# Nanobody binder against a cyanobacterial low-complexity protein

The target is a low-complexity protein from Cyanophyceae, and the binder is a nanobody (VHH) of 113 residues.

Target sequence: MDAKEFLQIYRTGRKVFSNAALVGVDLQAIDLHKVDFSHALMSKANLANAKLCRANLTGADLSYANLNSADLHRANLRHANLKGADLRKADLRGADLRGANLSWANLQEALFDGAQMTNANLYNAKT

Starting binder sequence: QVQLQESGGGLVQAGGSLRLSCAASGNIFRLSLMGWYRQAPGKEREFVAAILRSGSTAYADSVKGRFTISRDNAKNTVYLQMNSLKPEDTAVYYCASLNGGYWGQGTQVTVSS

The predicted pose of the binder on its target:
């Protein structure tokens, strides 16, 4: 599913896209608040400046995704794969990162107040 | 600007314990995600443990159950309690603000067999 197909469906009011195939999709700056991307395949997706507040990203593959300056406030990222993701300036306040893989992620200037990260993997996270 | 100063390193026999401290000063808004990394000679720096201001923690698998990270937010100090130390724990230990990009100068931990 490419970005145009996704947006056509999303704009009808559909919020549930669990297990969706969205590899490399460009959704930069899109308002995706409360979207359900649980277990979605989103490796290398461009989500820079996207509004993902309170999104369900449980178990999603976001490896190597661009999340620079994304709004992930109160997002559910439990067990998400964020390996190598660019999270510079991301807003992760109140996010649930329990069990997330943040190995090799770039966390410079990210906000974490109120987040949970029990069992998160931070191997070689970039600072 | 943030400054981080580690202390508590030293020489200890295998099976022993050490407690590292990291005192932080300066702009504390950059101290929400604090952690410890370590680097042995000739090896890449590796993650040891991290703690959020809220007290939520994460550990590398190699130290789980032996090391405990904690923080005192009133004192802007982060601690690493290291129990059951092994020779493979020998490294320079660095305190870091992971989200702020600040690193301490490191404190040597040496575990003799």
């Amino acid at each position: 599913m490419d970005a145009k197909e996704f947006l056509q469906i999303y704009r009808t009011g559909r919020k549930v896209f669990s297990n969706a195939a969205l590899v490399g999709v460009d959704l930069q700056a899109i308002d995706l608040h409360k979207v359900d991307f649980s277990h979605a395949l989103m490796s290398k997706a461009n989500l820079a400046n996207a509004k993902l507040c309170r999104a369900n990203l449980t178990g999603a593959d976001l490896s190597y995704a661009n999340l620079n300056s994304a709004d992930l406030h109160r997002a559910n990222l439990r067990h998400a794969n964020l390996k190598g993701a660019d999270l510079r300036k991301a807003d992760l306040r109140g996010a649930d990162l329990r069990g997330a893989n943040l190995s090799w992620a770039n966390l410079q200037e990210a906000l974490f107040d109120g987040a949970q990260m029990t069992n998160a993997n931070l191997y070689n996270a970039k600072t | 600007q943030v400054q981080l100063q580690e202390s508590g390193g030293g020489l200890v026999q295998a099976g022993g314990s050490l407690r590292l401290s990291c005192a932080a000063s300066g702009n504390i808004f950059r101290l929400s995600l604090m952690g410890w990394y370590r680097q042995a000679p000739g090896k890449e720096r590796e993650f040891v443990a991290a703690i959020l201001r809220s007290g939520s923690t994460a550990y590398a698998d190699s130290v789980k159950g032996r090391f405990t990270i904690s923080r005192d937010n009133a004192k802007n100090t982060v601690y690493l309690q290291m129990n059951s130390l092994k020779p493979e724990d020998t490294a320079v230990y660095y305190c870091a603000s992971l989200n702020g990009g600040y690193w301490g100068q490191g404190t040597q931990v040496t575990v003799s067999s």

Both chains are numbered sequentially from their first residue, so binder positions do not follow an antibody numbering scheme.

## The site on the target

The binder sits against loops near the C-terminal end of the target, between L107 and T127. This stretch mixes greasy side chains (F112, M117, L122), acidic ones (E109, D113), small residues (G114, A115, A120) and exposed backbone that can take part in hydrogen bonds. The structures and the binding outcomes on this page are all calculated, not measured, and only experiments could confirm them.

Each trial changes the parent sequence, meaning the best design so far. A substitution is carried forward only if it is predicted to improve on that parent.

## CDR2: positions 52, 54, 57 and 58

Trial 1 is L52I, in the binder's CDR2. The starting design is not modelled confidently enough to say what L52 touches. As a result of L52I, predicted affinity toward the target is gained, by a clear margin, and I52 joins the parent sequence. In the new model, I52 lies against target residues F112, A115 and M117. Isoleucine is as greasy as leucine but branches closer to the backbone, a shape that may suit this patch better. With no reliable earlier pose to compare, that remains a guess.

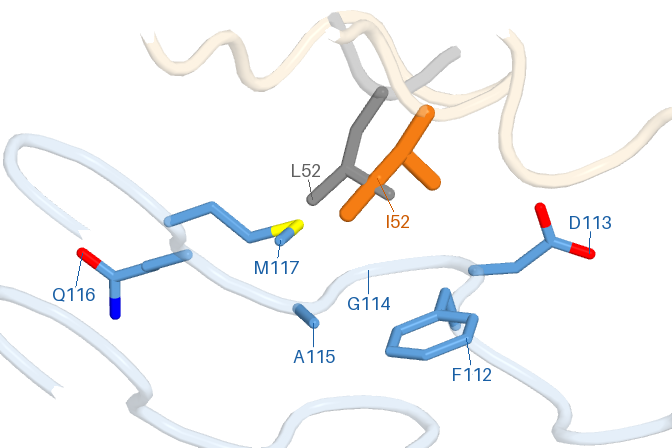
L52I in close-up, with the old side chain in gray, the new one in orange and target residues including F112, A115 and M117 in blue. In every panel, a dashed line is a polar contact in that particular model; a bond that most other predictions lack is treated as absent in the text.

Trial 2 is S54I, also in CDR2. In the parent sequence, the S54 side chain hydrogen-bonds to the backbone of target G114. Re: S54I on this binder, the prediction is that it binds the target much more loosely, so S54 stays. The variant has no reliable modelled pose, so its own contacts are unknown. A likely reason is that isoleucine has no polar group with which to replace serine's hydrogen bond.

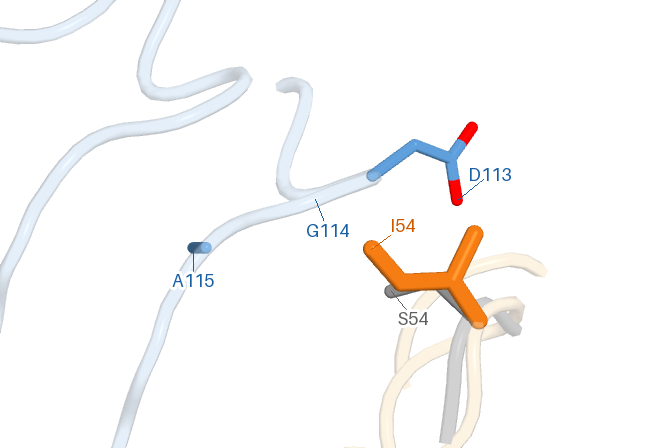
S54I laid onto the earlier design's pose, with target residues D113, G114 and A115.

Trial 3 is T57M, further along CDR2. T57 sits at the rim, only grazing target residues M117 and T118. Once T57M is made, the binder is predicted to grip the target about as tightly as the parent sequence does, and T57 is kept. M57 grazes the same two residues. The long, greasy side chain seems to find nothing more to hold here, which would fit a position at the edge of the contact.

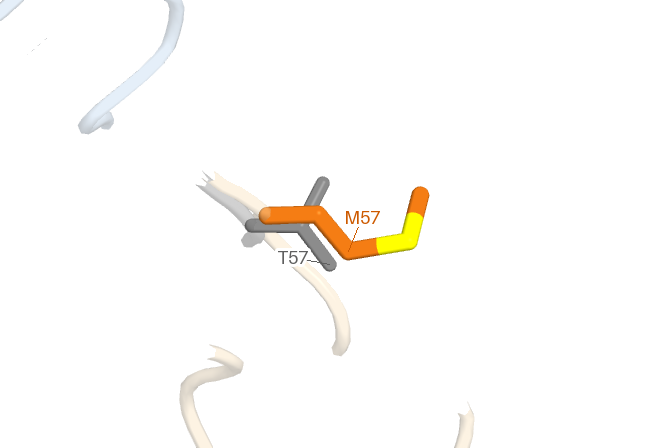
T57M in close-up, with no target residue near enough to be drawn.

Trial 4 is A58S, near the end of CDR2. A58 rests against target M117 and makes no hydrogen bond. As a result of A58S, predicted affinity toward the target is gained, again clearly, and S58 joins I52 in the parent sequence. S58 keeps the contact with M117, and its side chain adds a hydrogen bond to the backbone of target A120. That extra bond, won with very little added bulk, probably accounts for the gain.

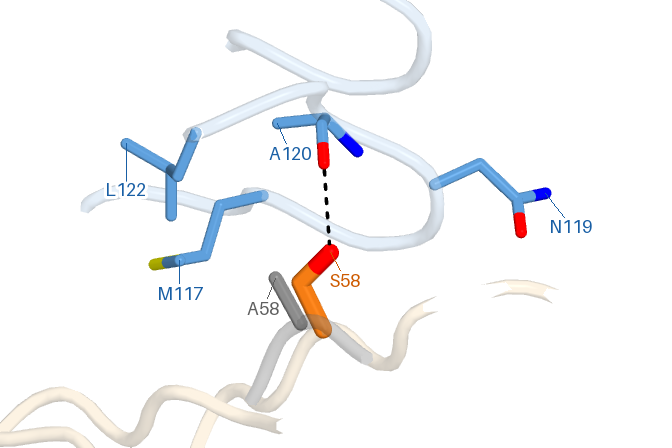
A58S in close-up, with target residues M117, N119, A120 and L122.

## CDR3: position 99

Trial 5 is N99M, in CDR3. N99 is busy in the parent sequence: its backbone hydrogen-bonds with the backbone of target E109, its side chain hydrogen-bonds to the backbone of A110, and it also lies against F112. Re: N99M on this binder, it is predicted to bind the target far more loosely, and N99 remains. No dependable pose is available for the variant. Methionine could still meet F112, but it cannot make the side-chain hydrogen bond to A110, and this is the likeliest cost.

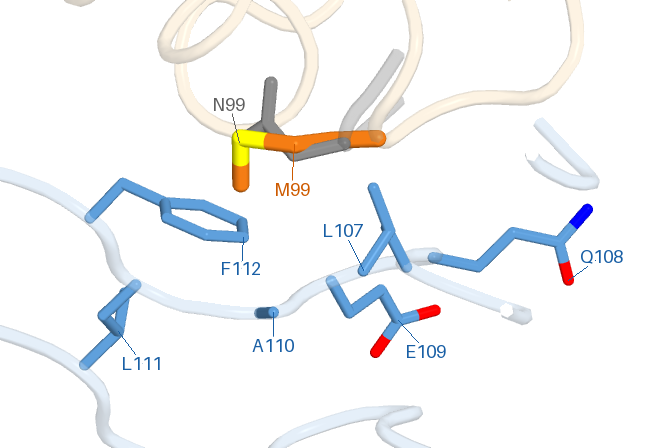
N99M in close-up, with target residues including E109, A110 and F112.

## CDR2: positions 56 and 58

Trial 6 is S56T, in CDR2. The S56 side chain hydrogen-bonds to the backbone of target M117. Once S56T is made, the binder is predicted to grip the target far more loosely than the parent sequence does, so S56 stays. The variant's pose is too uncertain to read. Threonine keeps the hydroxyl, so missing chemistry is not the obvious explanation; its additional methyl group may simply not fit.

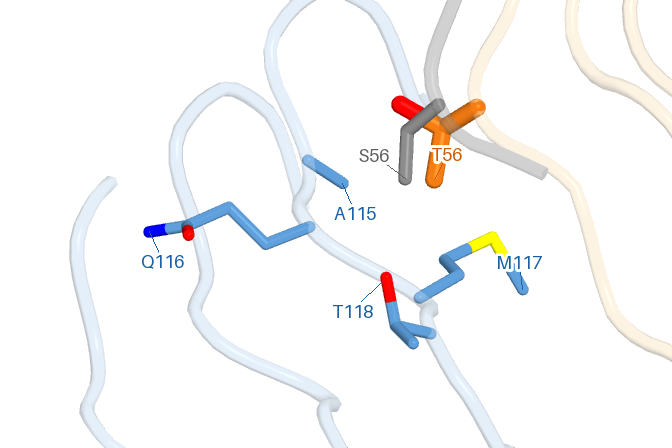
S56T in close-up, with target residues A115, Q116, M117 and T118.

Trial 7 is S58F, at the position changed in trial 4. S58 touches target M117 and hydrogen-bonds through its side chain to the backbone of A120. As a result of S58F, predicted affinity toward the target is lost, and heavily, so S58 is retained. The model gives no trustworthy pose for F58. Phenylalanine is much larger than serine and cannot make the hydrogen bond to A120, and either change could be responsible.

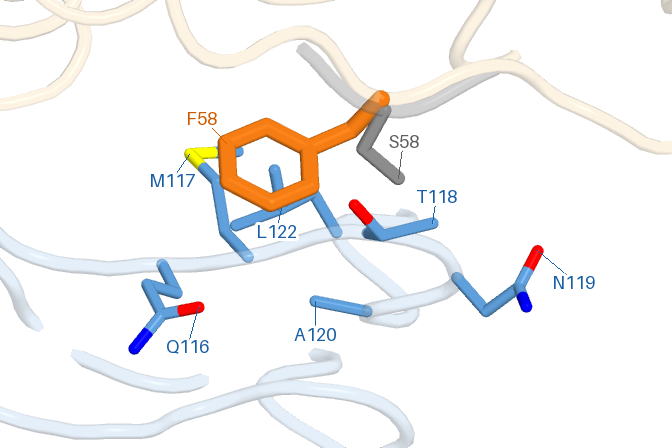
S58F laid onto the earlier design's pose, with target residues including M117, A120 and L122.

## CDR1: positions 33 and 32

Trial 8 is L33F, in CDR1. L33 nestles against target residues F112 and M117. Re: L33F on this binder, the expectation is that it binds the target far more loosely, and L33 is kept. The variant's pose cannot be relied on. Both side chains are greasy, so a loss of greasy character is not the issue; the bulkier aromatic ring may be too large for the space.

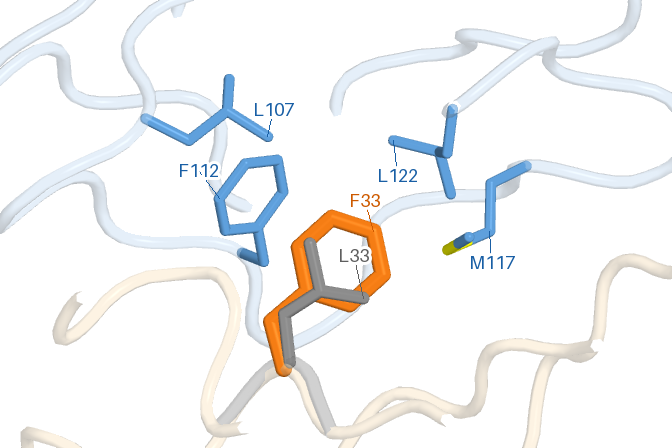
L33F laid onto the earlier design's pose, with target residues L107, F112, M117 and L122.

Trial 9 is S32I, next door in CDR1. S32 has only slight contact with target residues A110, F112 and D113. Once S32I is made, the binder is predicted to grip the target much more loosely than the parent sequence does, so S32 stays. The new contacts are unclear, for want of a confident model. The old contacts are too light to explain so large a drop by themselves. One possibility is that a bigger, greasy side chain is unwelcome near the charged D113.

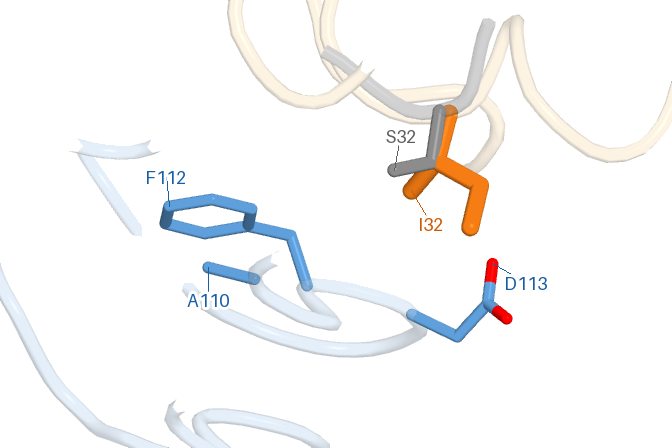
S32I in close-up, with target residues A110, F112 and D113.

## CDR2: positions 57 and 54

Trial 10 is T57Q, returning to the CDR2 rim, where T57 just reaches target residues M117 and T118. As a result of T57Q, predicted affinity toward the target is neither gained nor lost to any real degree, and T57 remains. Q57 brushes M117, T118 and now N119, while elsewhere the salt bridge between binder R30 and target E109 disappears from the model. A longer polar side chain appears to gain little here, much as the greasy one did in trial 3.

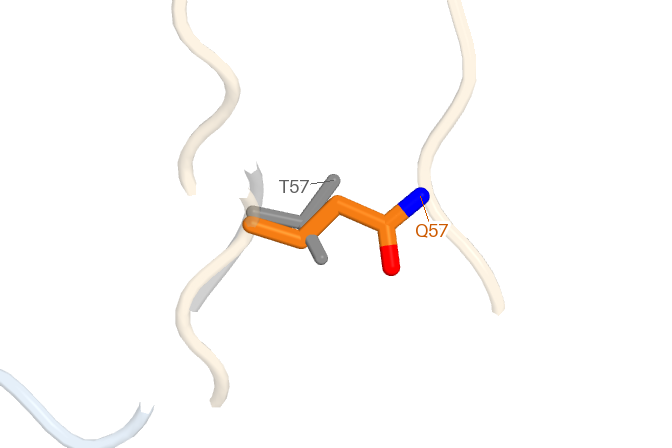
T57Q in close-up, with no target residue near enough to be drawn.

Trial 11 is S54T, at the position tested in trial 2. The S54 side chain still hydrogen-bonds to the backbone of target G114. Re: S54T on this binder, it is predicted to bind the target more tightly, by a clear margin, and T54 joins I52 and S58 in the parent sequence. T54 keeps the hydrogen bond to G114 and also lies against D113 and G114. Threonine retains serine's hydroxyl and adds a methyl group, which probably supplies the added contact.

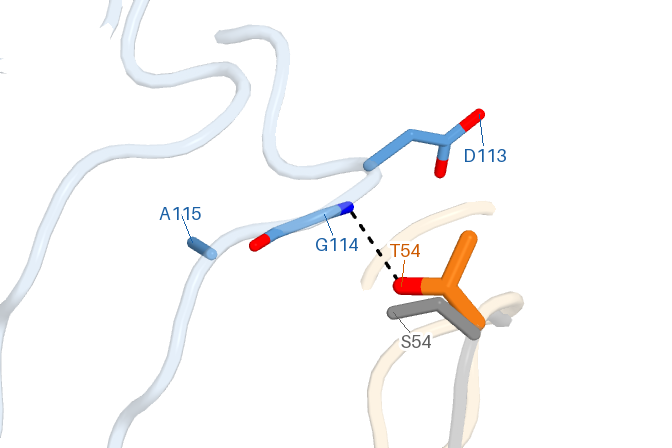
S54T in close-up, with target residues D113, G114 and A115.

Trial 12 is T57M, the substitution of trial 3 repeated now that S58 and T54 are in place. T57 again makes only light contact with target residues M117 and T118. Once T57M is made, the binder is predicted to hold the target about as firmly as the parent sequence does, and T57 stays. M57 has the same faint contacts. The two changes made since trial 3 do not appear to alter how little this position matters.

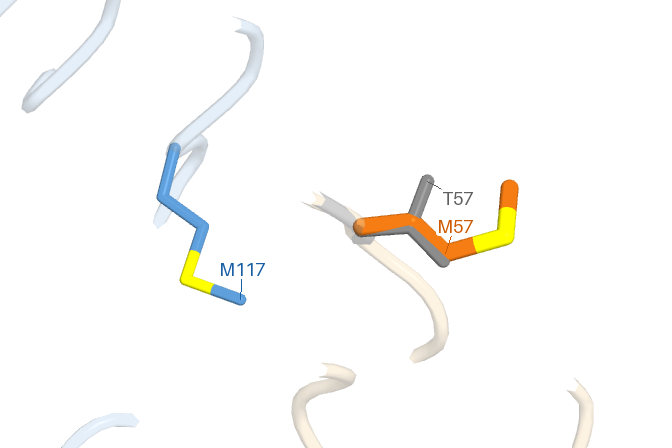
T57M in close-up on the later parent sequence, with target residue M117.

## CDR1: position 33

Trial 13 is L33I, where L33 rests on target residues F112 and M117. As a result of L33I, predicted affinity toward the target is lost by a wide margin, so L33 is kept. I33 still touches F112 and M117, and binder L98 even gains a contact with target L122. The listed contacts therefore do not explain the loss. Isoleucine has the same size and greasiness as leucine, so a subtle matter of shape is possible but unproven.

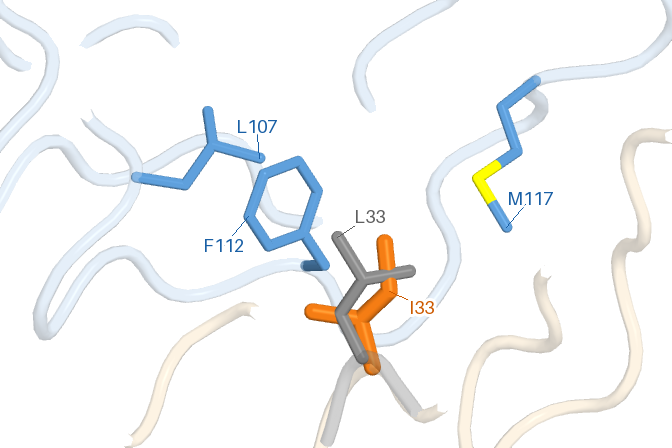
L33I in close-up, with target residues L107, F112 and M117.

## CDR2: positions 52, 56 and 50

Trial 14 is I52W, at the position of trial 1. I52 lies against target residues F112, A115 and M117. Re: I52W on this binder, the prediction is far looser binding to the target, and I52 remains. W52 has no dependable pose. Tryptophan is greasy enough for these neighbors but much larger than isoleucine, so crowding is the plausible cause.

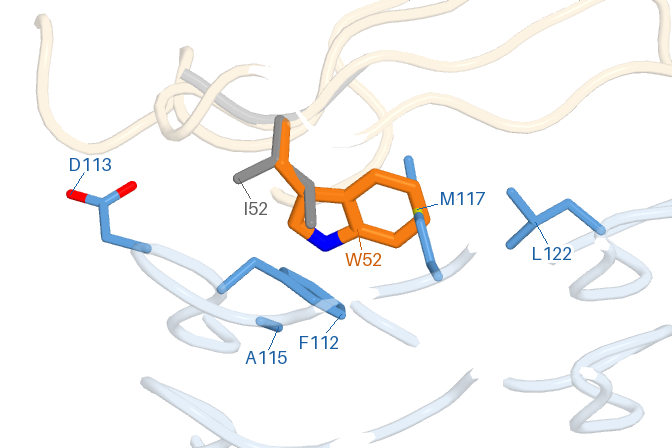
I52W laid onto the earlier design's pose, with target residues including F112, A115 and M117.

Trial 15 is S56A, which removes the hydroxyl from the side chain that hydrogen-bonds to the backbone of target M117. Once S56A is made, the binder is expected to grip the target far more loosely than the parent sequence does, so S56 stays. The model offers no reliable view of A56. Alanine is no larger than serine, so the missing hydrogen bond is the likely reason.

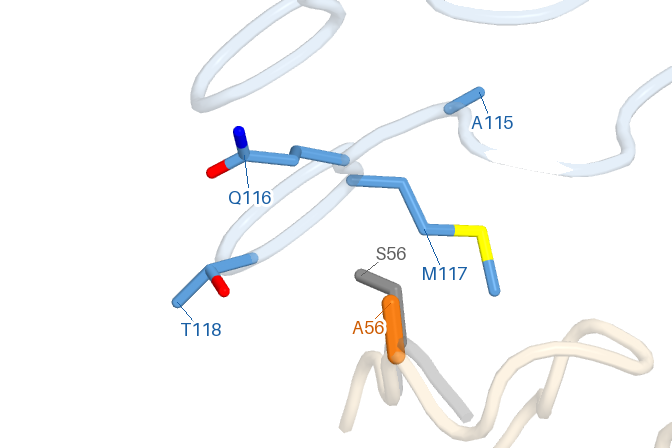
S56A laid onto the earlier design's pose, with target residues A115, Q116, M117 and T118.

Trial 16 is S56G, which takes away the whole side chain and with it the hydrogen bond to the M117 backbone. As a result of S56G, predicted affinity toward the target is lost, once more by a large amount, and S56 is retained. G56 makes no lasting contact with the target. Binder S58 also loses its contact with M117, although L98 gains one with L122. Losing the hydrogen bond again looks like the main cost.

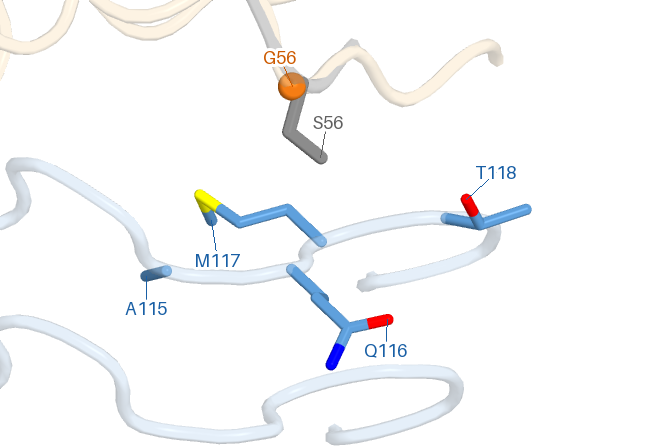
S56G in close-up, with target residues A115, Q116, M117 and T118.

Trial 17 is A50L, at the start of CDR2, where A50 makes only marginal contact with target residues M117 and L122. Re: A50L on this binder, it is predicted to bind the target much more loosely, and A50 stays. The variant's pose is not reliable. Leucine is greasy, as are M117 and L122, so its greater size is the likelier problem.

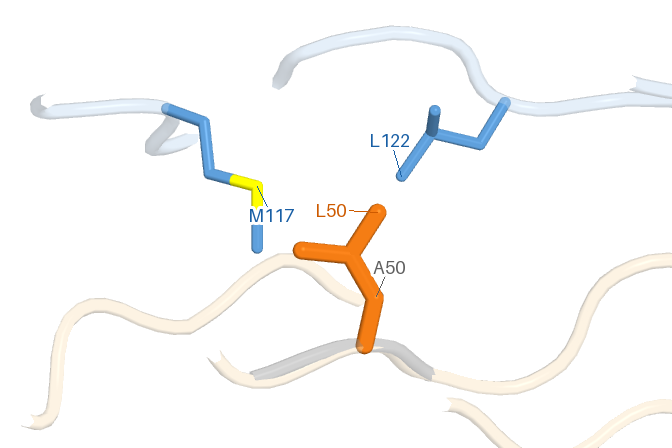
A50L laid onto the earlier design's pose, with target residues M117 and L122.

## The final design

The best design is the parent sequence left by trial 11. It carries L52I, A58S and S54T, and it is predicted to bind far better than the starting design. Its modelled interface is moderately confident.

Final binder sequence: QVQLQESGGGLVQAGGSLRLSCAASGNIFRLSLMGWYRQAPGKEREFVAAIIRTGSTSYADSVKGRFTISRDNAKNTVYLQMNSLKPEDTAVYYCASLNGGYWGQGTQVTVSS

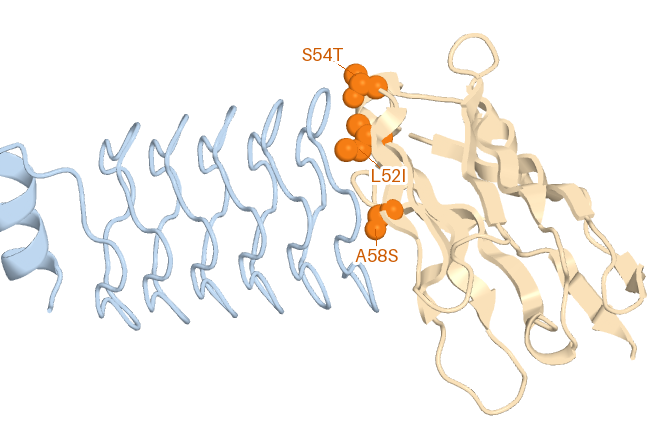
The whole final complex, with the target in pale blue, the binder in pale orange and the side chains that differ from the start as orange spheres.

## What this target wants from a binder

The predictions favor a CDR2 that combines a compact greasy residue with small hydroxyl-bearing ones. At position 52, isoleucine against F112, A115 and M117 is preferred to both leucine and tryptophan. At position 54, the side chain should keep its hydrogen bond to the G114 backbone: threonine does better than serine, and isoleucine does badly. At position 58, serine is favored over alanine and phenylalanine, being small and able to bond to the A120 backbone. Position 56 is the strictest of these, since threonine, alanine and glycine are all predicted to cost a great deal against serine.

Outside CDR2, the predictions favor leucine at 33, though the contacts do not show why isoleucine fails there, and asparagine at 99, which bonds to the backbone of E109 and A110. They advise against added greasy bulk at 32 and 50, on the evidence of one substitution each. Position 57 tolerates methionine and glutamine without benefit, so it is a poor place to look for affinity but perhaps a useful one for adjusting other properties.

Several other binder residues contribute contacts in the final model but are never varied, so their importance is untested. R53 forms a salt bridge with D113, and R30 lies against E109, which suggests that positive charge suits the acidic side of the site. In the framework, F47 covers L122 and Y123, Y37 hydrogen-bonds to the L122 backbone, E44 bonds to Y123, and K64 bonds to N119. Keeping these while refining CDR2 is the cautious course.